Scientist: The binder covers a patch of helix, strand and loop on an 8-oxo-dGTP diphosphatase from Acholeplasmataceae.

The target sequence is: MMNQKTVLIYIEKDNHYLLIHKRKADMNQNKYMGVGGKIEPNETAFDAAIRETYEETGLTIKPIYKGNIYFHSFEYTEQMILFKATEYSGEIKESDEGELTWVPKDKLRDLPMWEGDYYFLAKIDELKPFEMHLYYEGDKLVRVK

The starting minibinder, 79 residues long, is: NELEELVEVIEDLVEFFVEEVENAENPEQLYEFMKGMLEDFLDDVDDSEDKEEIKEIAEKVLEEAAELFEKKFEEEEEE

Structure prediction before any mutation:
């Protein structure tokens, strides 16, 4: 049974991704990742992607659906609906969610990130939407399907 | 083959949007997002030998999706 549905957005410009450095004391602390969050009741994934991006970055995006990423951690399961955005408007404004950083695509491995993120980022530029399952034990990625 | 792979992209995109309509407060806006993505996809494959056939398939799928979205909207108006 799916426990949580979220959106995850990677904004791309000039071979950089806009990443957020998470500061909250939760499982994402000190990690770099795309922006995103929980889908609210009666909200589409597209609406959530636009809302979360605006809340966390100040930018208004045109989301491009890329697929579904399923996080599995013991009994917890999360469906992350993955989006990319190459068109956006507005000015970046920092939020309480974390610090925003433009990171060159070839420097991602220099940052503390969930190991599974490298797997779906390797496929994010494919035309076909994809499905991927990431199985974790704590911070350790133990299986990819 | 290449044609089959491109058709699968169209089918996957539409399937996602059909599932999204369940929670849409504005089905017309959702349809416009789907249409835009299909148009962008068609631009990306414009140099394909199968481009005319892919375009015809996309147009047919858009027409079918429009009918589904219209049915969803009509059901919400009835008591």
């Amino acid at each position: 049974m799916m426990n949580q549905k979220t959106v995850l957005i990677y904004i791309e410009k000039d071979n950089h991704y806009l990443l957020i450095h998470k500061r909250k004391a939760d499982m994402n602390q000190n990690k770099y990742m795309g922006v995103g969050g929980k889908i609210e009741p009666n909200e589409t994934a597209f609406d959530a992607a636009i809302r979360e991006t605006y809340e966390e970055t100040g930018l208004t995006i045109k989301p491009i659906y890329k697929g579904n990423i399923y996080f599995h951690s013991f009994e917890y399961t999360e469906q992350m609906i993955l989006f990319k955005a190459t068109e956006y408007s507005g000015e970046i404004k920092e939020s309480d969610e974390g610090e925003l950083t433009w990171v060159p695509k070839d420097k991602l491995r220099d940052l503390p990130m969930w190991e599974g993120d490298y797997y779906f980022l390797a496929k994010i530029d494919e035309l076909k939407p994809f499905e991927m399952h990431l199985y974790y034990e704590g911070d350790k990625l133990v299986r990819v399907k | 083959n290449e044609l089959e792979e491109l058709v699968e992209v169209i089918e996957d995109l539409v399937e996602f949007f059909v599932e999204e309509v369940e929670n849409a407060e504005n089905p017309e806006q959702l349809y416009e997002f789907m249409k835009g993505m299909l148009e962008d996809f068609l631009d990306d494959v414009d140099d394909s030998e199968d481009k005319e056939e892919i375009k015809e398939i996309a147009e047919k799928v858009l027409e079918e999706a429009a009918e589904l979205f219209e049915k969803k909207f009509e059901e919400e108006e009835e008591e």

What does that surface offer?

Colleague: A hydrophobic stretch, including Phe46, Ile64, Tyr65 and Leu127, among charged residues such as Asp47 and Lys128. The binder lays its first two helices across it. Nothing here is measured in a lab: structures and outcomes alike are computed predictions.

Scientist: Substitutions are all in the binder, and each design is compared with the incumbent, the best so far. True or false: E8D/D44S is predicted to outperform the starting binder.

Colleague: False, they tie, so the starting binder stays. The shorter Asp8 loses the salt bridge to the target's Lys128, while Ser44 rests against its Leu127 as aspartate did. That salt bridge seems dispensable.

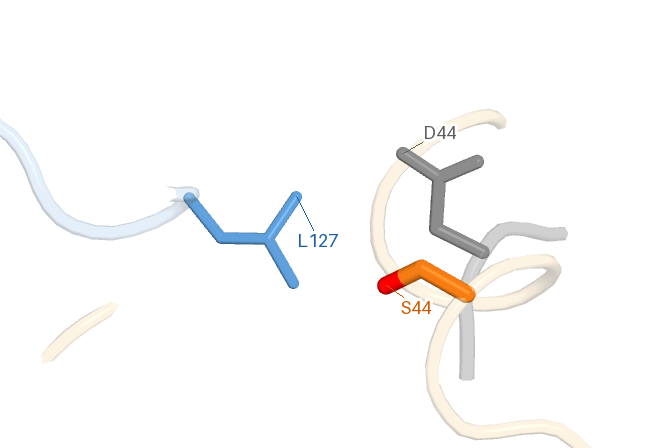
D44S beside the target's Leu127, with the old side chain gray, the new one orange and target residues blue. The close-ups each come from a single predicted structure, whose polar contacts are dashed; only those that persist from model to model count as bonds in the text.

Scientist: How is predicted binding affected by L13F/E20D?

Colleague: Very negatively, and the binder can't be placed reliably. In the incumbent, Leu13 touches the target's Pro129, and Glu20 hydrogen bonds to the backbone of its Ala45 and Phe46. Aspartate may be too short to reach, or phenylalanine too bulky to fit.

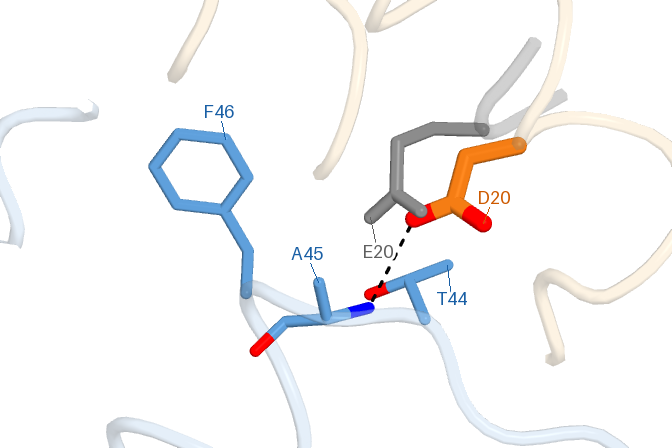
E20D near the target's Thr44, Ala45 and Phe46.

Scientist: Is the N23D/M37L/D44R version expected to be a better binder?

Colleague: No, a poorer one, with an uncertain pose. The original Asn23 meets the target's Asn42, Met37 lies against Phe46, Ile64 and Tyr65, and Asp44 against Leu127. Branched leucine may fit badly in methionine's place, but any of the three could be responsible.

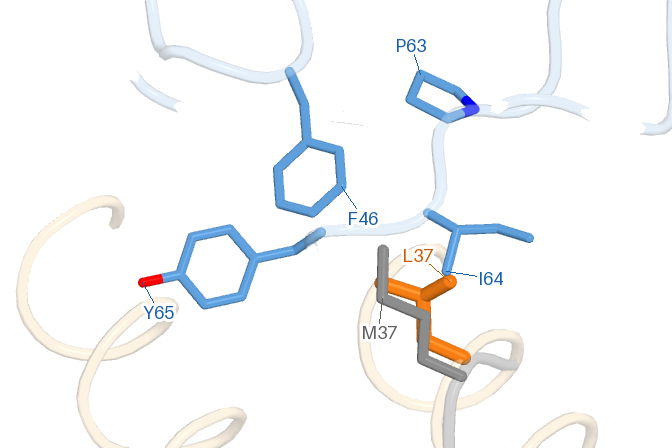
M37L near the target's Phe46, Pro63, Ile64 and Tyr65.

Scientist: True or false: D12S/A24V would beat the incumbent in predicted binding.

Colleague: False, it underperforms, and its placement is unreliable. Asp12 only grazes the target's Lys128 and Pro129, and Ala24, in a binder loop, hardly reaches Thr44. Such faint contacts don't explain the drop.

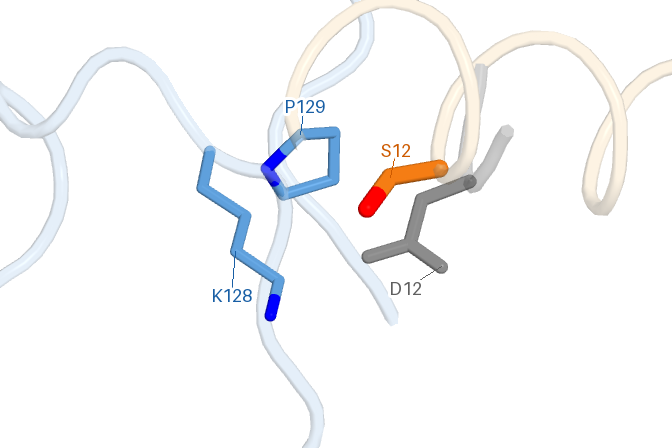
D12S near the target's Lys128 and Pro129.

Scientist: What does E25Q/G36Y do to modelled binding?

Colleague: It improves it, giving a new incumbent. Gly36 had no lasting contact, whereas Tyr36 reaches from the second helix to the target's Lys62, Ile64 and Glu87. Binder Asp40 also gains Ile64, though Asn23 leaves Asn42. Position 25 skims Asn42 either way. Replacing glycine may add contact and steady the helix, but neither substitution is isolated.

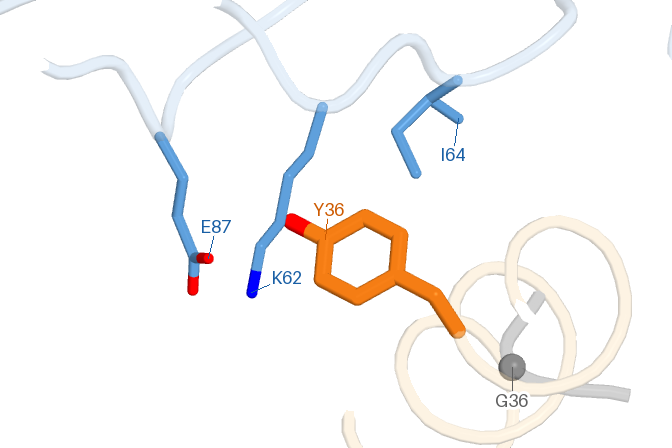
G36Y beside the target's Lys62, Ile64 and Glu87.

Scientist: Does E20D/V45S make a better binder in the predictions?

Colleague: No, a far poorer one, without a dependable pose. Val45 only brushes the target's Leu127, while Glu20 lies along Thr44, Ala45 and Phe46 and bonds to the Ala45 backbone. Shortening Glu20 is again a suspect, though losing valine could disturb the binder's fold.

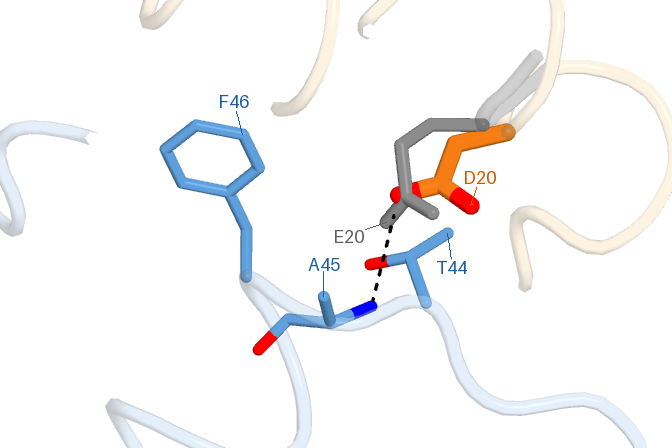
E20D beside the target's Thr44, Ala45 and Phe46.

Scientist: True or false: N23I/M37N is predicted to outperform the incumbent.

Colleague: True, by a wide margin, and it takes over. Ile23 touches the target's Thr44 as asparagine did. Asn37 keeps methionine's contacts with Phe46 and Ile64 and adds hydrogen bonds to the backbone of Pro63 and Tyr65. Binder Val45 also settles against Leu127. An amide can both donate and accept hydrogen bonds, which plausibly suits this exposed backbone, although Ile23 may contribute.

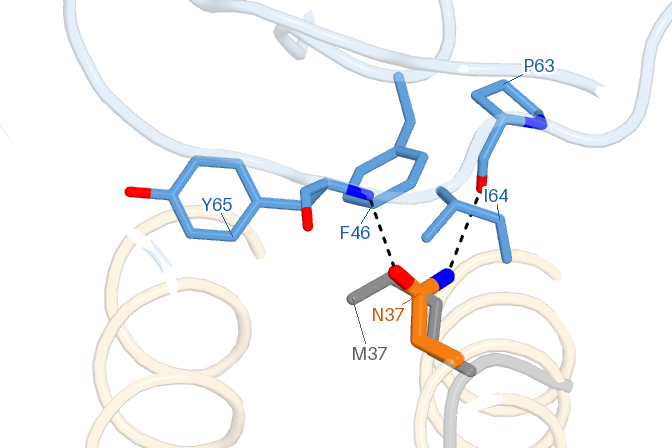
M37N beside the target's Phe46, Pro63, Ile64 and Tyr65.

Scientist: How does computed binding respond to V9Y/E20D/N37D?

Colleague: Very badly, with no trustworthy pose. Tyrosine may crowd Val9's place against the target's Leu127 and Lys128, Asp20 shortens a backbone-binding side chain, and Asp37 lacks asparagine's hydrogen bond donor. Any of these could hurt.

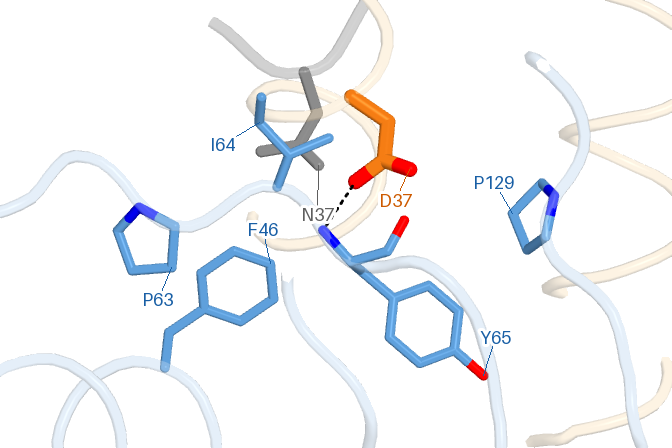
N37D near the target's Phe46, Pro63, Ile64 and Tyr65.

Scientist: Is D12V/E20D/F33L a better predicted binder than the incumbent?

Colleague: No, it is much poorer, and its position is uncertain. Valine cannot keep the salt bridge Asp12 now makes with the target's Lys128, and leucine is smaller than Phe33, which covers Phe46 and Ile50. E20D has now appeared in four large losses, though never alone.

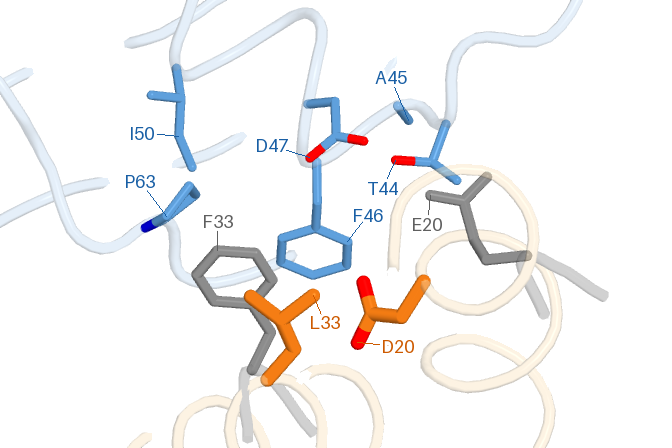
F33L and E20D laid onto the earlier design's pose, near the target's Thr44, Ala45, Phe46 and Ile50.

Scientist: True or false: Q25E/F33Y would come out ahead in modelled binding.

Colleague: False, it draws level, so the incumbent stands. Tyr33 keeps phenylalanine's contacts with the target's Phe46 and Ile50, and position 25 stays marginal. Binder Phe41 and Val45 slip off Leu127 without evident cost.

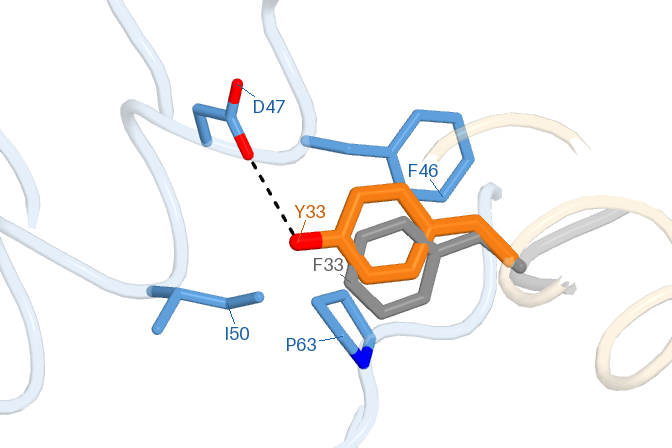
F33Y beside the target's Phe46, Asp47, Ile50 and Pro63.

Scientist: How is predicted binding affected by Q29K/F33L/D44R?

Colleague: Positively, and all three carry forward. Gln29 hardly met the target's Asp47, but Lys29 forms a salt bridge with it. Arg44 keeps Leu127 and hydrogen bonds to the backbone of Asp125 and Glu126, despite the like charge of the target's Lys66 nearby. Leu33 holds Phe46 but gives up Ile50. Elsewhere, binder Phe16 gains Phe83 and Leu13 loses Pro129. The new polar contacts may explain the gain. F33L and D44R each appeared in a losing design, so their effects probably depend on their company.

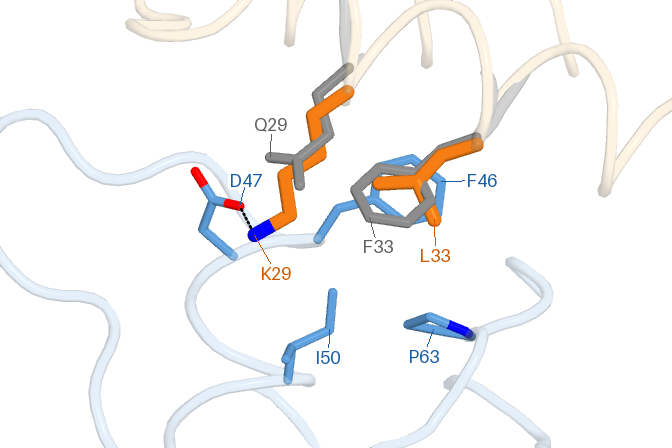
F33L and Q29K beside the target's Phe46, Asp47 and Ile50.

Scientist: Is the V9F/L33M version expected to bind better?

Colleague: No, far worse. Phe9 trades valine's contact with the target's Leu127 for Pro129, and binder Glu8 and Asp12 both lose their salt bridges to Lys128. Met33 scarcely reaches Phe46, though binder Leu30 moves against it. The ring may displace the first helix, or methionine may cover Phe46 too loosely.

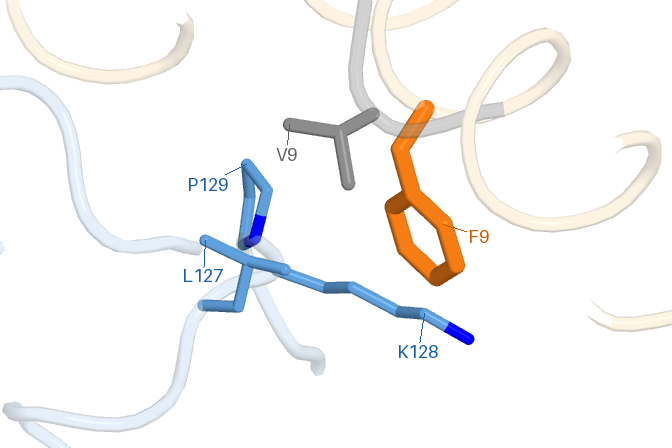
V9F beside the target's Leu127, Lys128 and Pro129.

Scientist: True or false: D12T/D40Y is predicted to outdo the incumbent.

Colleague: False, they tie, and the incumbent remains. Thr12 keeps the target's Pro129 but loses the Lys128 salt bridge. Tyr40 lies against Ile64 as aspartate did, while binder Asn37 loses that contact. Neither aspartate looks essential.

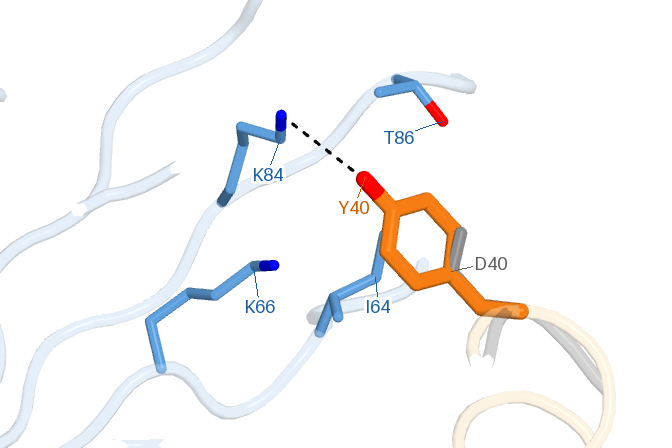
D40Y beside the target's Ile64, Lys66, Lys84 and Thr86.

Scientist: What happens to computed binding with Y36A/K51Y?

Colleague: Very little, so neither is kept. Ala36 still touches the target's Lys62 but loses tyrosine's contact with Ile64 and its hydrogen bond to Glu87. Position 51, in the third helix, stays off the interface. Perhaps replacing glycine mattered more than adding a ring, or new contacts from binder Ile23 and Leu33 compensate.

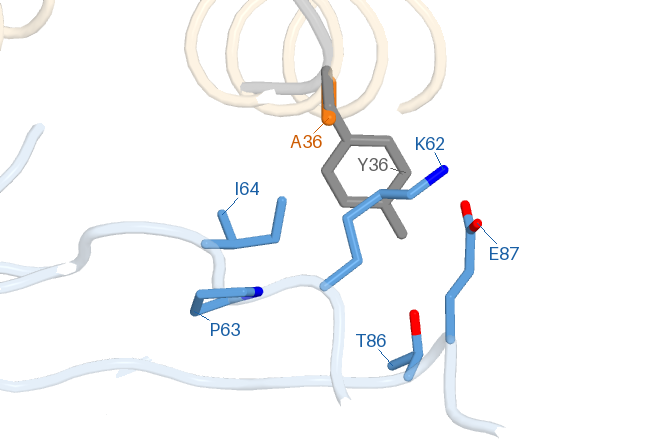
Y36A beside the target's Lys62, Ile64 and Glu87.

Scientist: Does E8D/L13I give a better binder in the predictions?

Colleague: No, it is on par, and the incumbent holds. Asp8 lets go of the target's Lys128, while Ile13 sits against Pro129, which leucine only skimmed. Again, losing the Glu8 salt bridge carries no clear penalty.

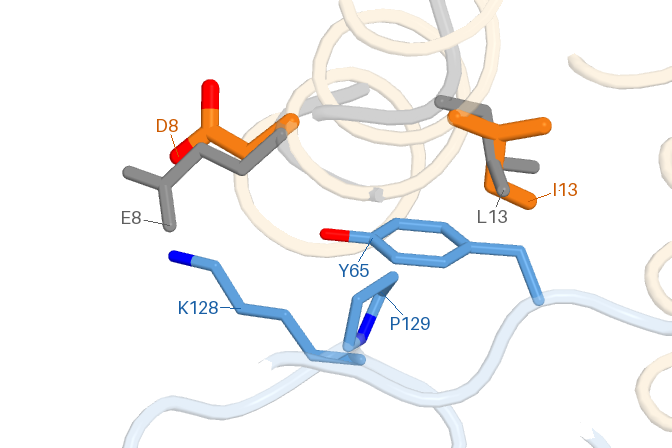
L13I and E8D near the target's Tyr65, Lys128 and Pro129.

Scientist: True or false: F17V/D40Y/E56A would surpass the incumbent in modelled binding.

Colleague: False, they finish even, and nothing is adopted. Tyr40 keeps the target's Ile64 and adds a hydrogen bond to Lys84, but binder Glu8 loses its salt bridge and Arg44 its bond to Asp125. Those changes may cancel. Phe17 had no stable contact, Val17 just grazes Phe46, and position 56 stays clear of the target.

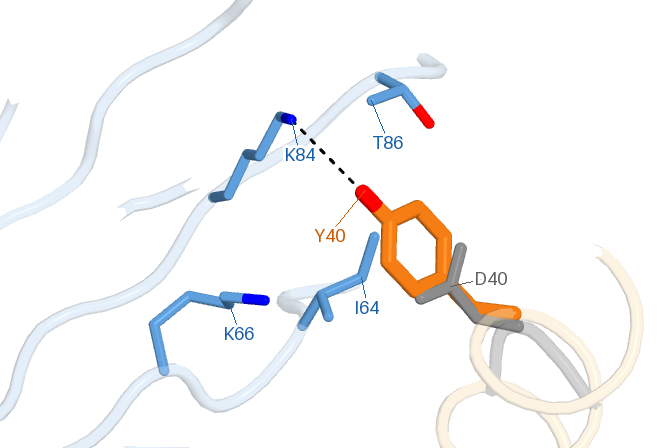
D40Y near the target's Ile64, Lys66, Lys84 and Thr86.

Scientist: How is predicted binding affected by E8D/D40Y/I54L?

Colleague: It isn't, really, so the incumbent stays. Asp8 gives up the bridge to the target's Lys128, Tyr40 retains Ile64, and position 54 remains off the interface. Binder Arg44 loses its backbone bonds but also its closeness to Lys66, and Ile23 gains Asn42 and Glu43. Those bonds seem expendable here.

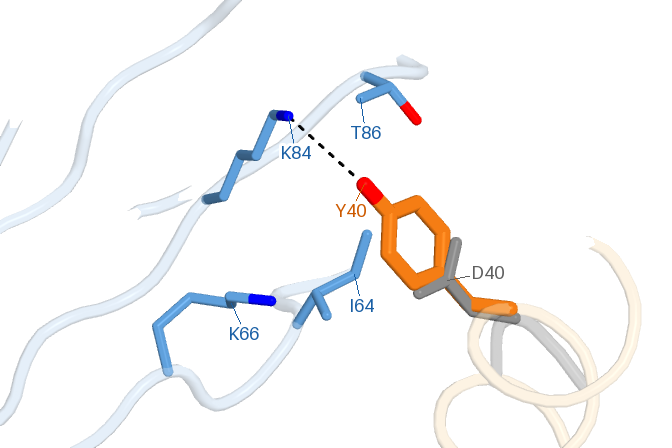
D40Y with the target's Ile64, Lys66, Lys84 and Thr86.

Scientist: Is F16I/K29R expected to be the better binder?

Colleague: No, they are comparable, and neither substitution is retained. Ile16 keeps the target's Phe46 and Tyr65 but falls short of Ile81 and Phe83. Arg29 preserves the salt bridge to Asp47. A smaller hydrophobic residue at 16 and either positive side chain at 29 appear sufficient.

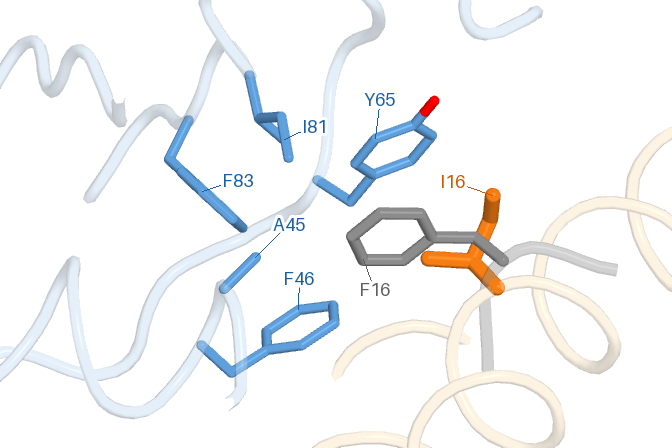
F16I beside the target's Phe46, Tyr65, Ile81 and Phe83.

Scientist: True or false: F17V/L30I/E70D is predicted to outperform the incumbent.

Colleague: False, they tie. Ile30 nestles against the target's Thr44 and Phe46, where leucine only brushed Phe46. Val17 makes a faint contact, and position 70 has none before or after. The added contact brings no clear gain.

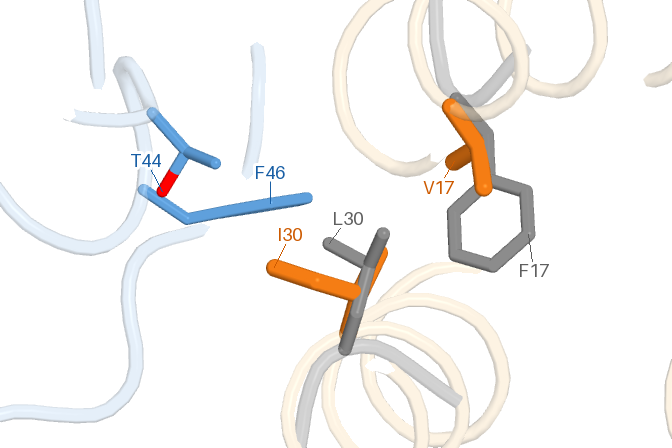
L30I and F17V beside the target's Thr44 and Phe46.

Scientist: Which design is best overall?

Colleague: The one carrying N23I/E25Q/Q29K/F33L/G36Y/M37N/D44R. It is predicted to bind far better than the start, with a confidently modelled interface.

Its sequence is: NELEELVEVIEDLVEFFVEEVEIAQNPEKLYELMKYNLEDFLDRVDDSEDKEEIKEIAEKVLEEAAELFEKKFEEEEEE

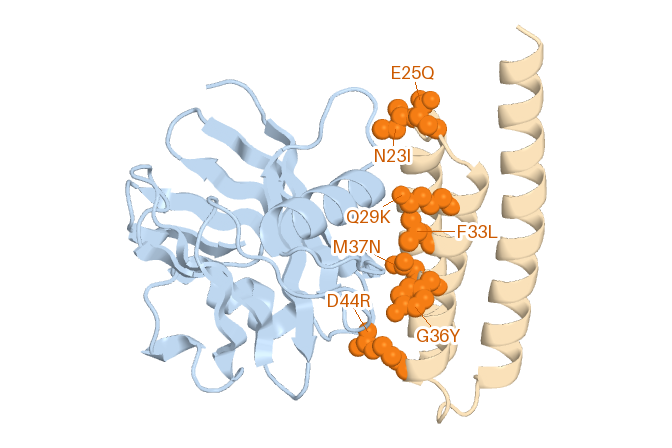
The final complex, with the target pale blue, the binder pale orange and side chains that differ from the start as orange spheres.

Scientist: So what does this target want from a binder?

Colleague: The predictions favor hydrophobic cover for the target's Phe46, from binder positions 16 and 33, flanked by polar side chains that reach its backbone. Those are Glu20, bonding to Ala45 and Phe46, and Asn37, bonding to Pro63 and Tyr65. They also favor a positive residue at 29 facing Asp47, and tyrosine or alanine at 36. The best design has Ile23 on the target's Thr44, and Val9, Phe41, Arg44 and Val45 around its Leu127. Positions 8, 12 and 40 tolerate some change.

The chief thing to avoid is aspartate at 20. Aromatic rings at 9, methionine at 33, and leucine or aspartate at 37 also appear only in designs predicted to bind worse. All came with other substitutions, so these preferences remain inferences.